The target was a GNAT family N-acetyltransferase from Bacillaceae, or possibly one domain of it. Its binding site combined helices bearing both charged and hydrophobic side chains with nearby strands and a loop.

Target sequence: MINLKPIETSIGKDVNALAEIYCGAFIGNDYTSEDLYEAKQTFIKHVTYPGFRGIKYINESEEILGFAYGYTSLPEQFYRNKLDGHLDEIEKNKWLQECFEFVELAVDVKSRQSGIGKQLHDYLLNYVNHDTSILTTSIDNFPAINLYKSREWQIIKRNVVLIPGTEPQIIMGKKLGATIEEIPHTY

Starting nanobody sequence: EVQLVESGGGLVQAGGSLRLSCAASGRISSNYLIGWFRQAPGKERTFVARIRLSDDSTYYADSVKGRFTISRDNAKNTVYLQMNSLKPEDTAIYYCAAASLFLSDAYWDYWGQGTQVTVSS

The two are predicted to dock like this:
């Protein structure tokens, strides 16, 4: 019945399945054992980061169809260091004080266009305690940009080369708490 | 665990051409970039060009677009930088580098020793 569950981080239980979904989604059906190894090492590293939170989507057979995760953005992290270099002090004060870094959202290729990505996104961000979230995506990733805009993400910076030789990025931010569906505002 | 060995540098007159080679070995997946950076005397290392191993897509710095071409030999796992219409400002040490596209903490983790290119006027 309930399709959304926390990622199981102990002893590699979910990591293999997450690596397969990642490689299928971003590399394709021809991914190799080396691709799987690289993906697994990345997930193993990230699950140790402070504030890590991950959600998986499962079907009736308990097969994982997608996942999303992030962690607390901290100054000593590689990615946060790159963001600091491209944001001014006003932007850093607004977006990076209690910030959840929205790191990865992946859905099995056969399950795309079924609303799984939106559910993973909304469920993950509903359960974190941060004031804001931040992400980056390529400037030409229109499907992702459109999804994030539809979920009230704002563009902070355009056309940013965070890492030399990689595709230009858009930095997006979201104020958290506004997505809690049942929250009546007392005036 | 990735090793990169450059070759093909040298002295060339302005307007001339050189081809650099980068032999890549070790633990490399299809989700890697291989590319070239350069460092002129007294300057910081800057991006030149890269090729993605999964689909051979390429990307160039504006300063070299139209003059340089990056390619690879699938059989040998070797990446080439064809440099045409060379100018004195292209004088630099050229480094081959490799980057994992997985969400790594440092994309350009692997570097060659570098090869000198000198363009005389």
């Amino acid at each position: 019945m309930i399709n959304l569950k926390p990622i199981e981080t102990s002893i590699g239980k979910d990591v293999n399945a997450l690596a397969e979904i990642y490689c299928g989604a971003f590399i394709g059906n021809d991914y190799t054992s080396e691709d799987l190894y690289e993906a697994k090492q990345t997930f193993i590293k990230h699950v140790t980061y402070p504030g890590f939170r991950g959600i998986k989507y499962i079907n009736e057979s308990e097969e994982i169809l997608g996942f999303a995760y992030g962690y607390t953005s901290l100054p000593e992290q590689f990615y946060r260091n790159k963001l600091d270099g491209h944001l001014d002090e006003i932007e850093k004060n607004k977006w990076l004080q209690e910030c959840f870094e929205f790191v990865e959202l992946a859905v099995d290729v056969k399950s795309r266009q079924s609303g799984i990505g939106k559910q993973l996104h909304d469920y993950l961000l509903n359960y974190v305690n941060h004031d804001t979230s931040i992400l980056t995506t390529s400037i030409d990733n229109f499907p992702a940009i459109n999804l994030y805009k539809s979920r009230e993400w704002q563009i902070i910076k355009r056309n940013v080369v965070l890492i030399p030789g990689t595709e230009p990025q858009i930095i997006m931010g979201k104020k958290l708490g506004a997505t809690i569906e049942e929250i009546p505002h007392t005036y | 665990e990735v090793q990169l060995v450059e070759s093909g540098g040298g002295l060339v007159q302005a307007g001339g051409s050189l081809r650099l080679s980068c032999a890549a070995s070790g633990r490399i997946s299809s989700n890697y970039l291989i590319g070239w950076f350069r460092q002129a005397p007294g300057k910081e290392r800057t991006f030149v060009a890269r090729i993605r191993l999964s689909d051979d897509s390429t990307y160039y710095a504006d300063s070299v677009k139209g003059r340089f071409t990056i390619s690879r030999d699938n059989a040998k796992n070797t990446v080439y930088l064809q440099m045409n219409s060379l100018k004195p400002e292209d004088t630099a040490i050229y480094y081959c580098a490799a980057a994992s596209l997985f969400l790594s903490d440092a994309y350009w983790d692997y570097w060659g020793q570098g090869t000198q290119v000198t363009v005389s006027s």

Residues were numbered sequentially along each chain, without an antibody numbering scheme. All structures and effects came from computation rather than experiment. Every mutation was made in the nanobody, and each mutant was built on and compared with the best design so far, called the working design.

## Mutant 1: R27D

In CDR1, R27 formed a salt bridge with target E34 and lay against target Y37. R27D greatly reduced predicted binding, and no reliable pose emerged. Aspartate probably replaced attraction to E34 with repulsion.

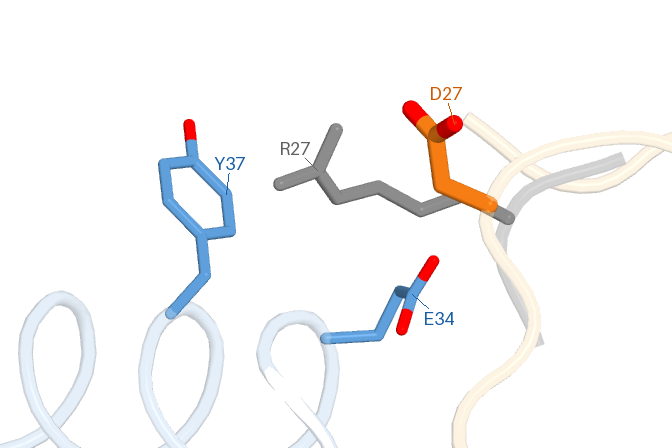
R27D beside target E34 and Y37, with the old side chain gray, the new one orange and target residues blue. These views use one predicted model apiece and draw its polar contacts as dashes; the description keeps to bonds found in a majority of the models.

## Mutant 2: S104Y and A106S

In CDR3, S104 had no stable contact and A106 only grazed target F78. With S104Y and A106S together, predicted binding was essentially unchanged. The tyrosine reached target Y79, E101 and V103, while the serine remained peripheral. The added contacts brought no clear benefit, and the pair was not kept.

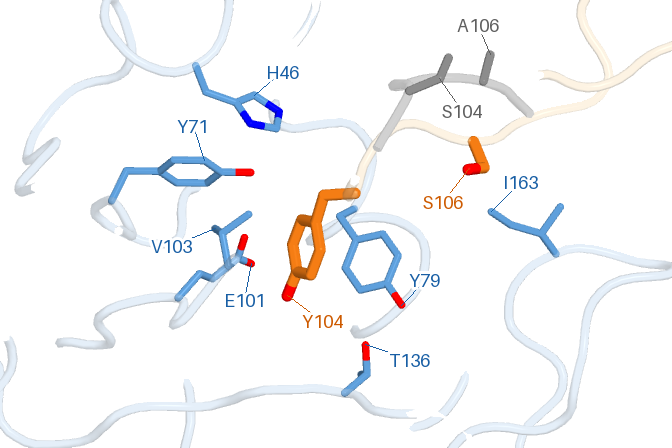
S104Y and A106S near target Y79, E101, V103 and I163, with the old binder overlaid on the new pose.

## Mutant 3: S29L

S29 in CDR1 rested against target E34 and D35 and hydrogen-bonded to D35. S29L was computed to be strongly unfavorable, leaving the pose uncertain. A bulky side chain with no hydroxyl probably suited this acidic patch poorly.

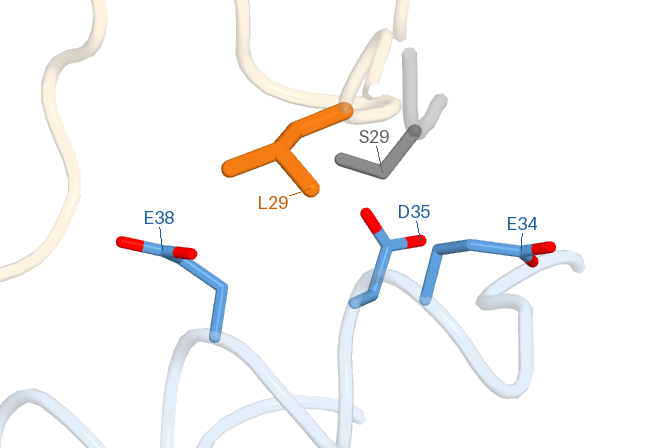
S29L with target E34, D35 and E38.

## Mutant 4: D105G

D105 in CDR3 made a salt bridge with target K45 and a hydrogen bond with target Y49. Predicted binding fell with D105G. Glycine held no steady contact, so the lost carboxylate was the likely cause, although a more flexible loop may have contributed.

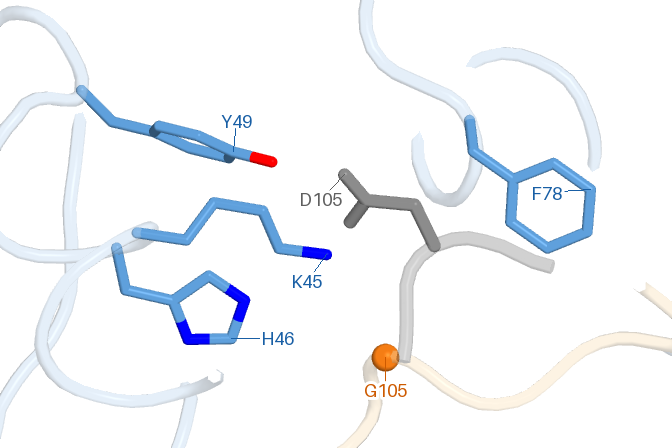
D105G with target K45, H46 and Y49.

## Mutant 5: S29R

S29R placed a positive charge where serine had hydrogen-bonded to target D35. Predicted binding dropped sharply, and the nanobody could not be positioned reliably. Arginine complemented the nearby acids in charge, so its failure, alongside that of leucine, suggested that small size mattered here.

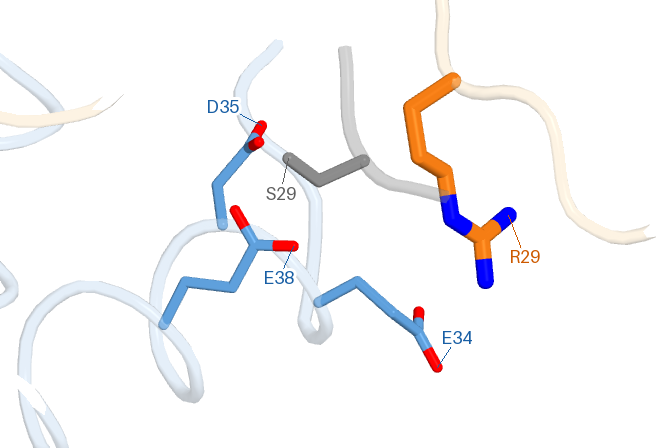
S29R with target E34, D35 and E38.

## Mutant 6: S54H and A106S

S54H altered a CDR2 residue with no stable contact, and A106S altered one at the fringe of target F78. The pair improved predicted binding and entered the working design. H54 packed against target I27, S106 stayed marginal, and the backbone of binder N31 gained a hydrogen bond to target D35. Covering the hydrophobic I27 plausibly helped, but neither mutation was tested alone.

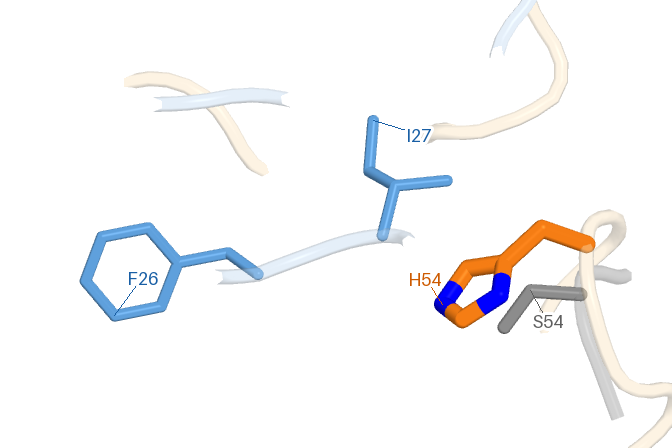
S54H with target F26 and I27.

## Mutant 7: Y107D

Y107 in CDR3 lay against target F78, I163 and T166. Y107D greatly improved predicted binding and was carried forward. Aspartate kept the F78 contact and formed a salt bridge with target K82. Binder L103 also gained a backbone hydrogen bond to target Y22 and packing against T42 and F43, although binder R50 lost its salt bridge to target E167. The new charge pair probably helped seat CDR3.

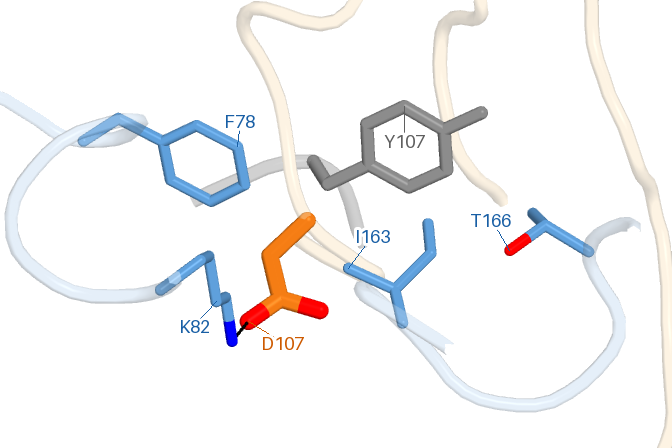
Y107D with target F78, K82, I163 and T166.

## Mutant 8: F102H

The ring of F102 in CDR3 nestled among target Y22, I27, D35, E38 and A39. F102H was computed to be unfavorable. Of those contacts, histidine retained only E38, suggesting that a smaller, more polar ring filled this partly hydrophobic pocket poorly.

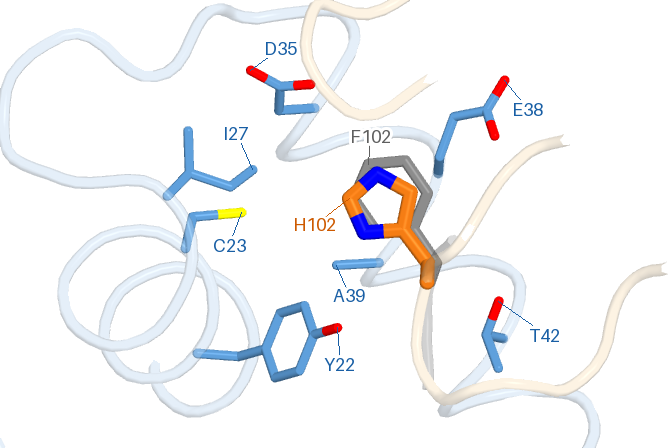
F102H among target Y22, I27, D35, E38 and A39.

## Mutant 9: S30L and Y32G

In CDR1, S30 hydrogen-bonded to target D35 through both backbone and side chain, while Y32 packed against and hydrogen-bonded to target E38. Combining S30L with Y32G reduced predicted binding. Leucine kept the backbone bond and touched target T32, but glycine made no lasting contact, and binder S29 lost its packing. CDR1 apparently loosened, though either mutation could have been responsible.

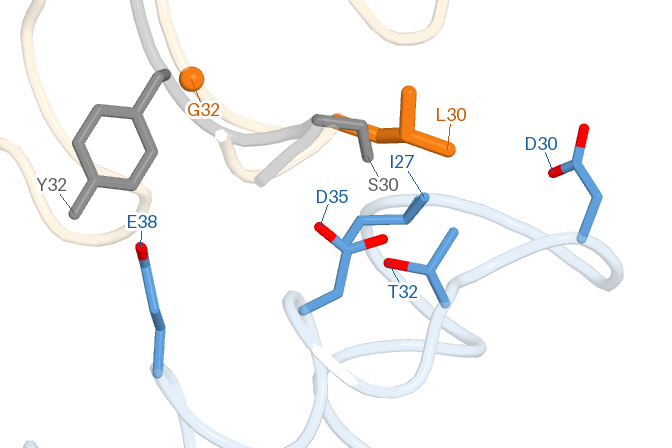
S30L and Y32G with target T32, D35 and E38.

## Mutant 10: Y32R and R50I

Y32R replaced a hydrogen-bonding partner of target E38, and R50I removed a CDR2 side chain bonded to the backbone of target G165. Predicted binding was much reduced. R32 formed a salt bridge with E38 and I50 touched target P164, but the G165 bond disappeared, as did the packing of framework F37 against P164. A disturbed hold on the target loop may have outweighed the new charge pair.

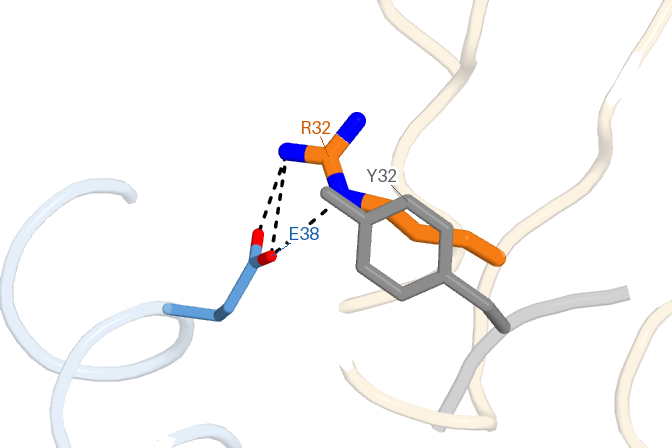
Y32R with target E38.

## Mutant 11: L33S and S106R

L33 in CDR1 brushed target G165 and T166, and S106 brushed target F78 and I163. The combination of L33S and S106R was computed to be highly unfavorable. S33 had no stable contact, while R106 paired with target E38 but approached the positive K45. Binder F102 also lost contact with target I27 and D35. Repulsion, a displaced CDR3 or lost support from L33 could each have contributed.

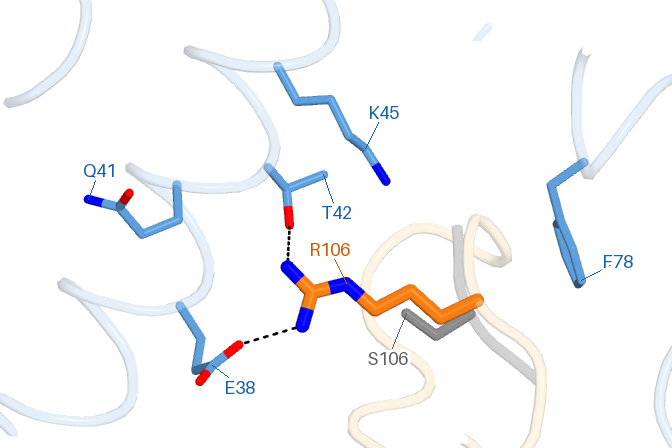
S106R with target E38, K45 and F78.

## Mutant 12: L33V and D107K

L33V shortened a residue at the edge of target G165 and T166, while D107K reversed the charge paired with target K82. Together they lowered predicted binding substantially. Valine made no steady contact, and lysine kept the packing against target F78 without the salt bridge. Placing a positive charge near K82 was a likely cause, though L33V could have added to the loss.

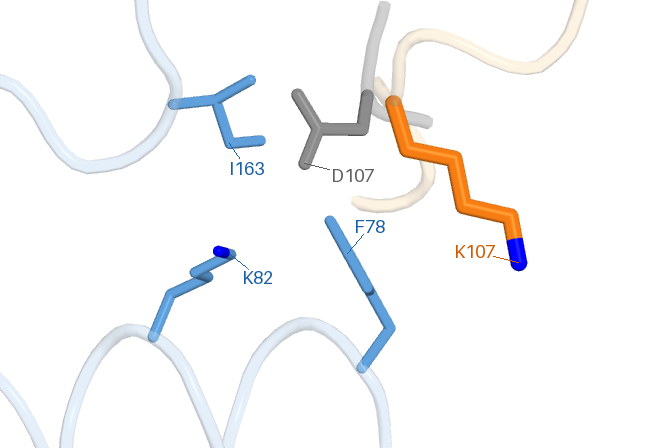
D107K with target F78, K82 and I163.

## Mutant 13: S29H and L103Y

S29H changed a partner of target D35. L103Y changed a CDR3 residue that packed against target Y22, T42, F43, H46 and E104 and bonded to Y22 through its backbone. Predicted binding declined. H29 hydrogen-bonded to target D35 and E38, but binder S30 lost both bonds to D35, and Y103 only skimmed target Y22 and Y79. Both loops seemed to have shifted, so the cost could not be assigned to one mutation.

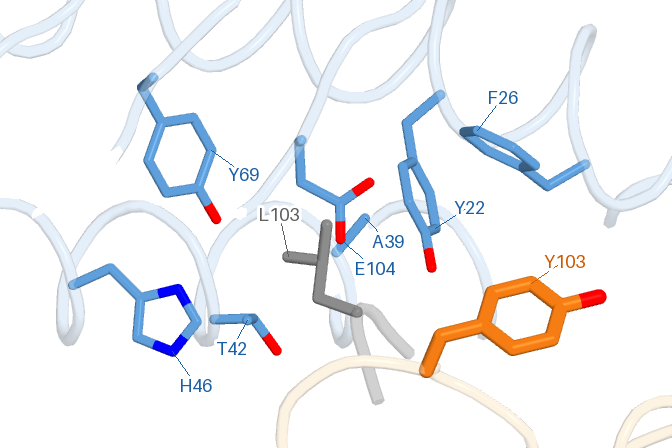
L103Y with target Y22, T42, H46 and E104.

## Mutant 14: A99L and S100N

In CDR3, A99 made only slight contact with target I163, as did S100 with target E38. A99L with S100N was computed to be favorable, and both joined the working design. L99 lightly touched target I163 and T166, while N100 hydrogen-bonded to E38. The longer reach of the amide offered one explanation, although the leucine may also have helped.

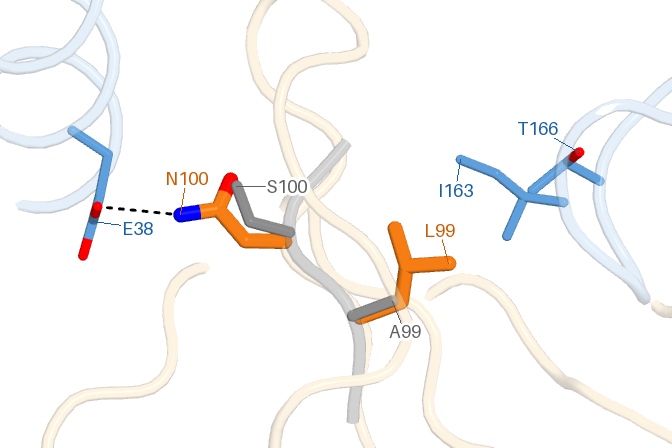
A99L and S100N with target E38, I163 and T166.

## Mutant 15: L103H

L103 sat against target Y22, T42, F43 and E104, with its backbone bonded to Y22. L103H reduced predicted binding. Histidine hydrogen-bonded to target T42 and K45 but gave up the Y22 bond and most of the packing. The new polar contacts apparently could not compensate for leaving the pocket.

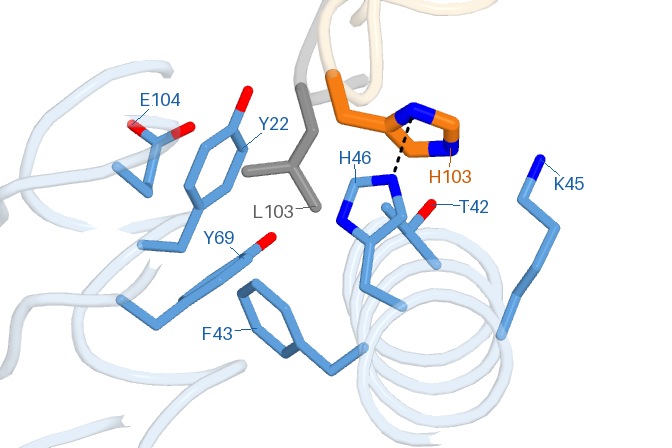
L103H with target Y22, T42, F43 and K45.

## Mutant 16: Y32V and L103Y

Y32V removed a hydroxyl bonded to target E38, and L103Y enlarged the residue beside target Y22, T42, F43 and E104. Predicted binding stayed about level, and the pair was not adopted. V32 made no stable contact, but Y103 kept the backbone bond to Y22 and packed broadly, reaching target A39, H46 and Y69. Tyrosine could therefore fit this pocket, although its gains may have masked a cost from Y32V.

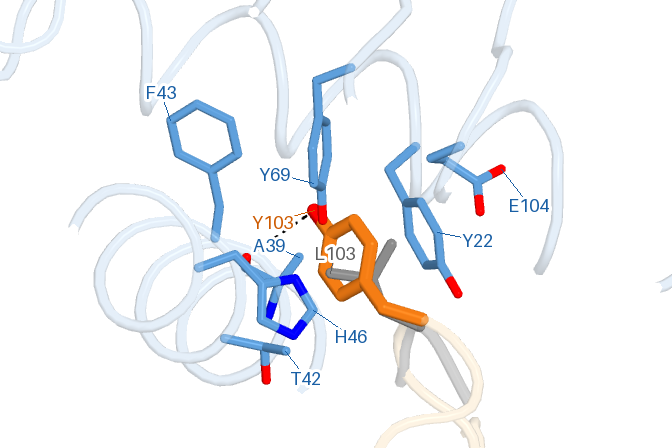
L103Y with target Y22, A39, T42, H46 and Y69.

## Mutant 17: D107N

D107 packed against target F78 and formed a salt bridge with target K82. D107N markedly reduced predicted binding. Asparagine preserved the packing but lost the bridge, and binder hydrogen bonds to target D35 and Y22 also disappeared. Because the two side chains are similar in shape, the comparison pointed to the negative charge as the important feature.

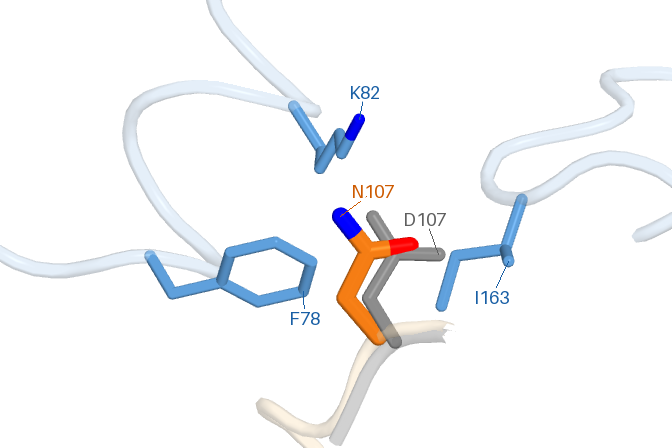
D107N with target F78, K82 and I163.

## What the predictions favored

Mutant 14 was the best design overall, carrying S54H, A99L, S100N, A106S and Y107D. Its predicted binding was greatly improved over the start, and its interface was modelled with confidence.

Final nanobody sequence: EVQLVESGGGLVQAGGSLRLSCAASGRISSNYLIGWFRQAPGKERTFVARIRLHDDSTYYADSVKGRFTISRDNAKNTVYLQMNSLKPEDTAIYYCAALNLFLSDSDWDYWGQGTQVTVSS

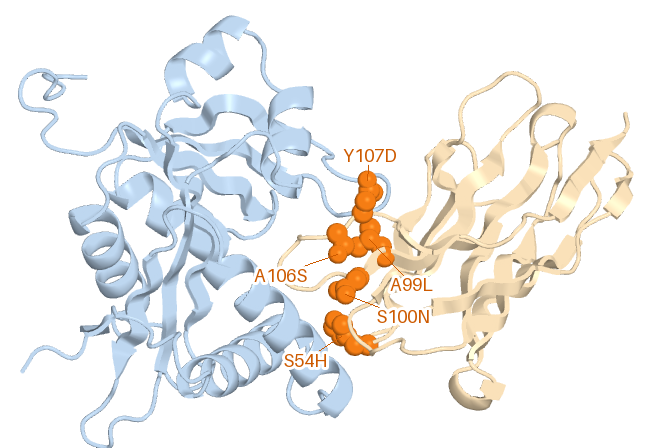
The final complex, with the target pale blue, the nanobody pale orange and the changed side chains as orange spheres.

The predictions favored a CDR3 with a hydrophobic center flanked by acids. Binder F102 filled the pocket by target Y22, I27 and A39, and binder L103 packed beside target Y22, T42 and F43. Histidine was unfavorable at both positions, while tyrosine at 103 was tolerated in one pairing. Aspartates at binder positions 105 and 107 met target K45 and K82, with the charge at 107 especially well supported.

Opposite the acidic helix containing target E34, D35 and E38, the favored binder kept R27, a small polar S29, and hydrogen-bond donors at 30 and 100. Binder H54 covered target I27, while F37, F47, R50 and W108 held the target loop at P164 and G165, though their separate contributions were not isolated.

The changes to avoid were an acid at binder position 27, bulk at 29, and loss of the negative charge at 105 or 107. New salt bridges to target E38 did not rescue mutants that disturbed established contacts elsewhere.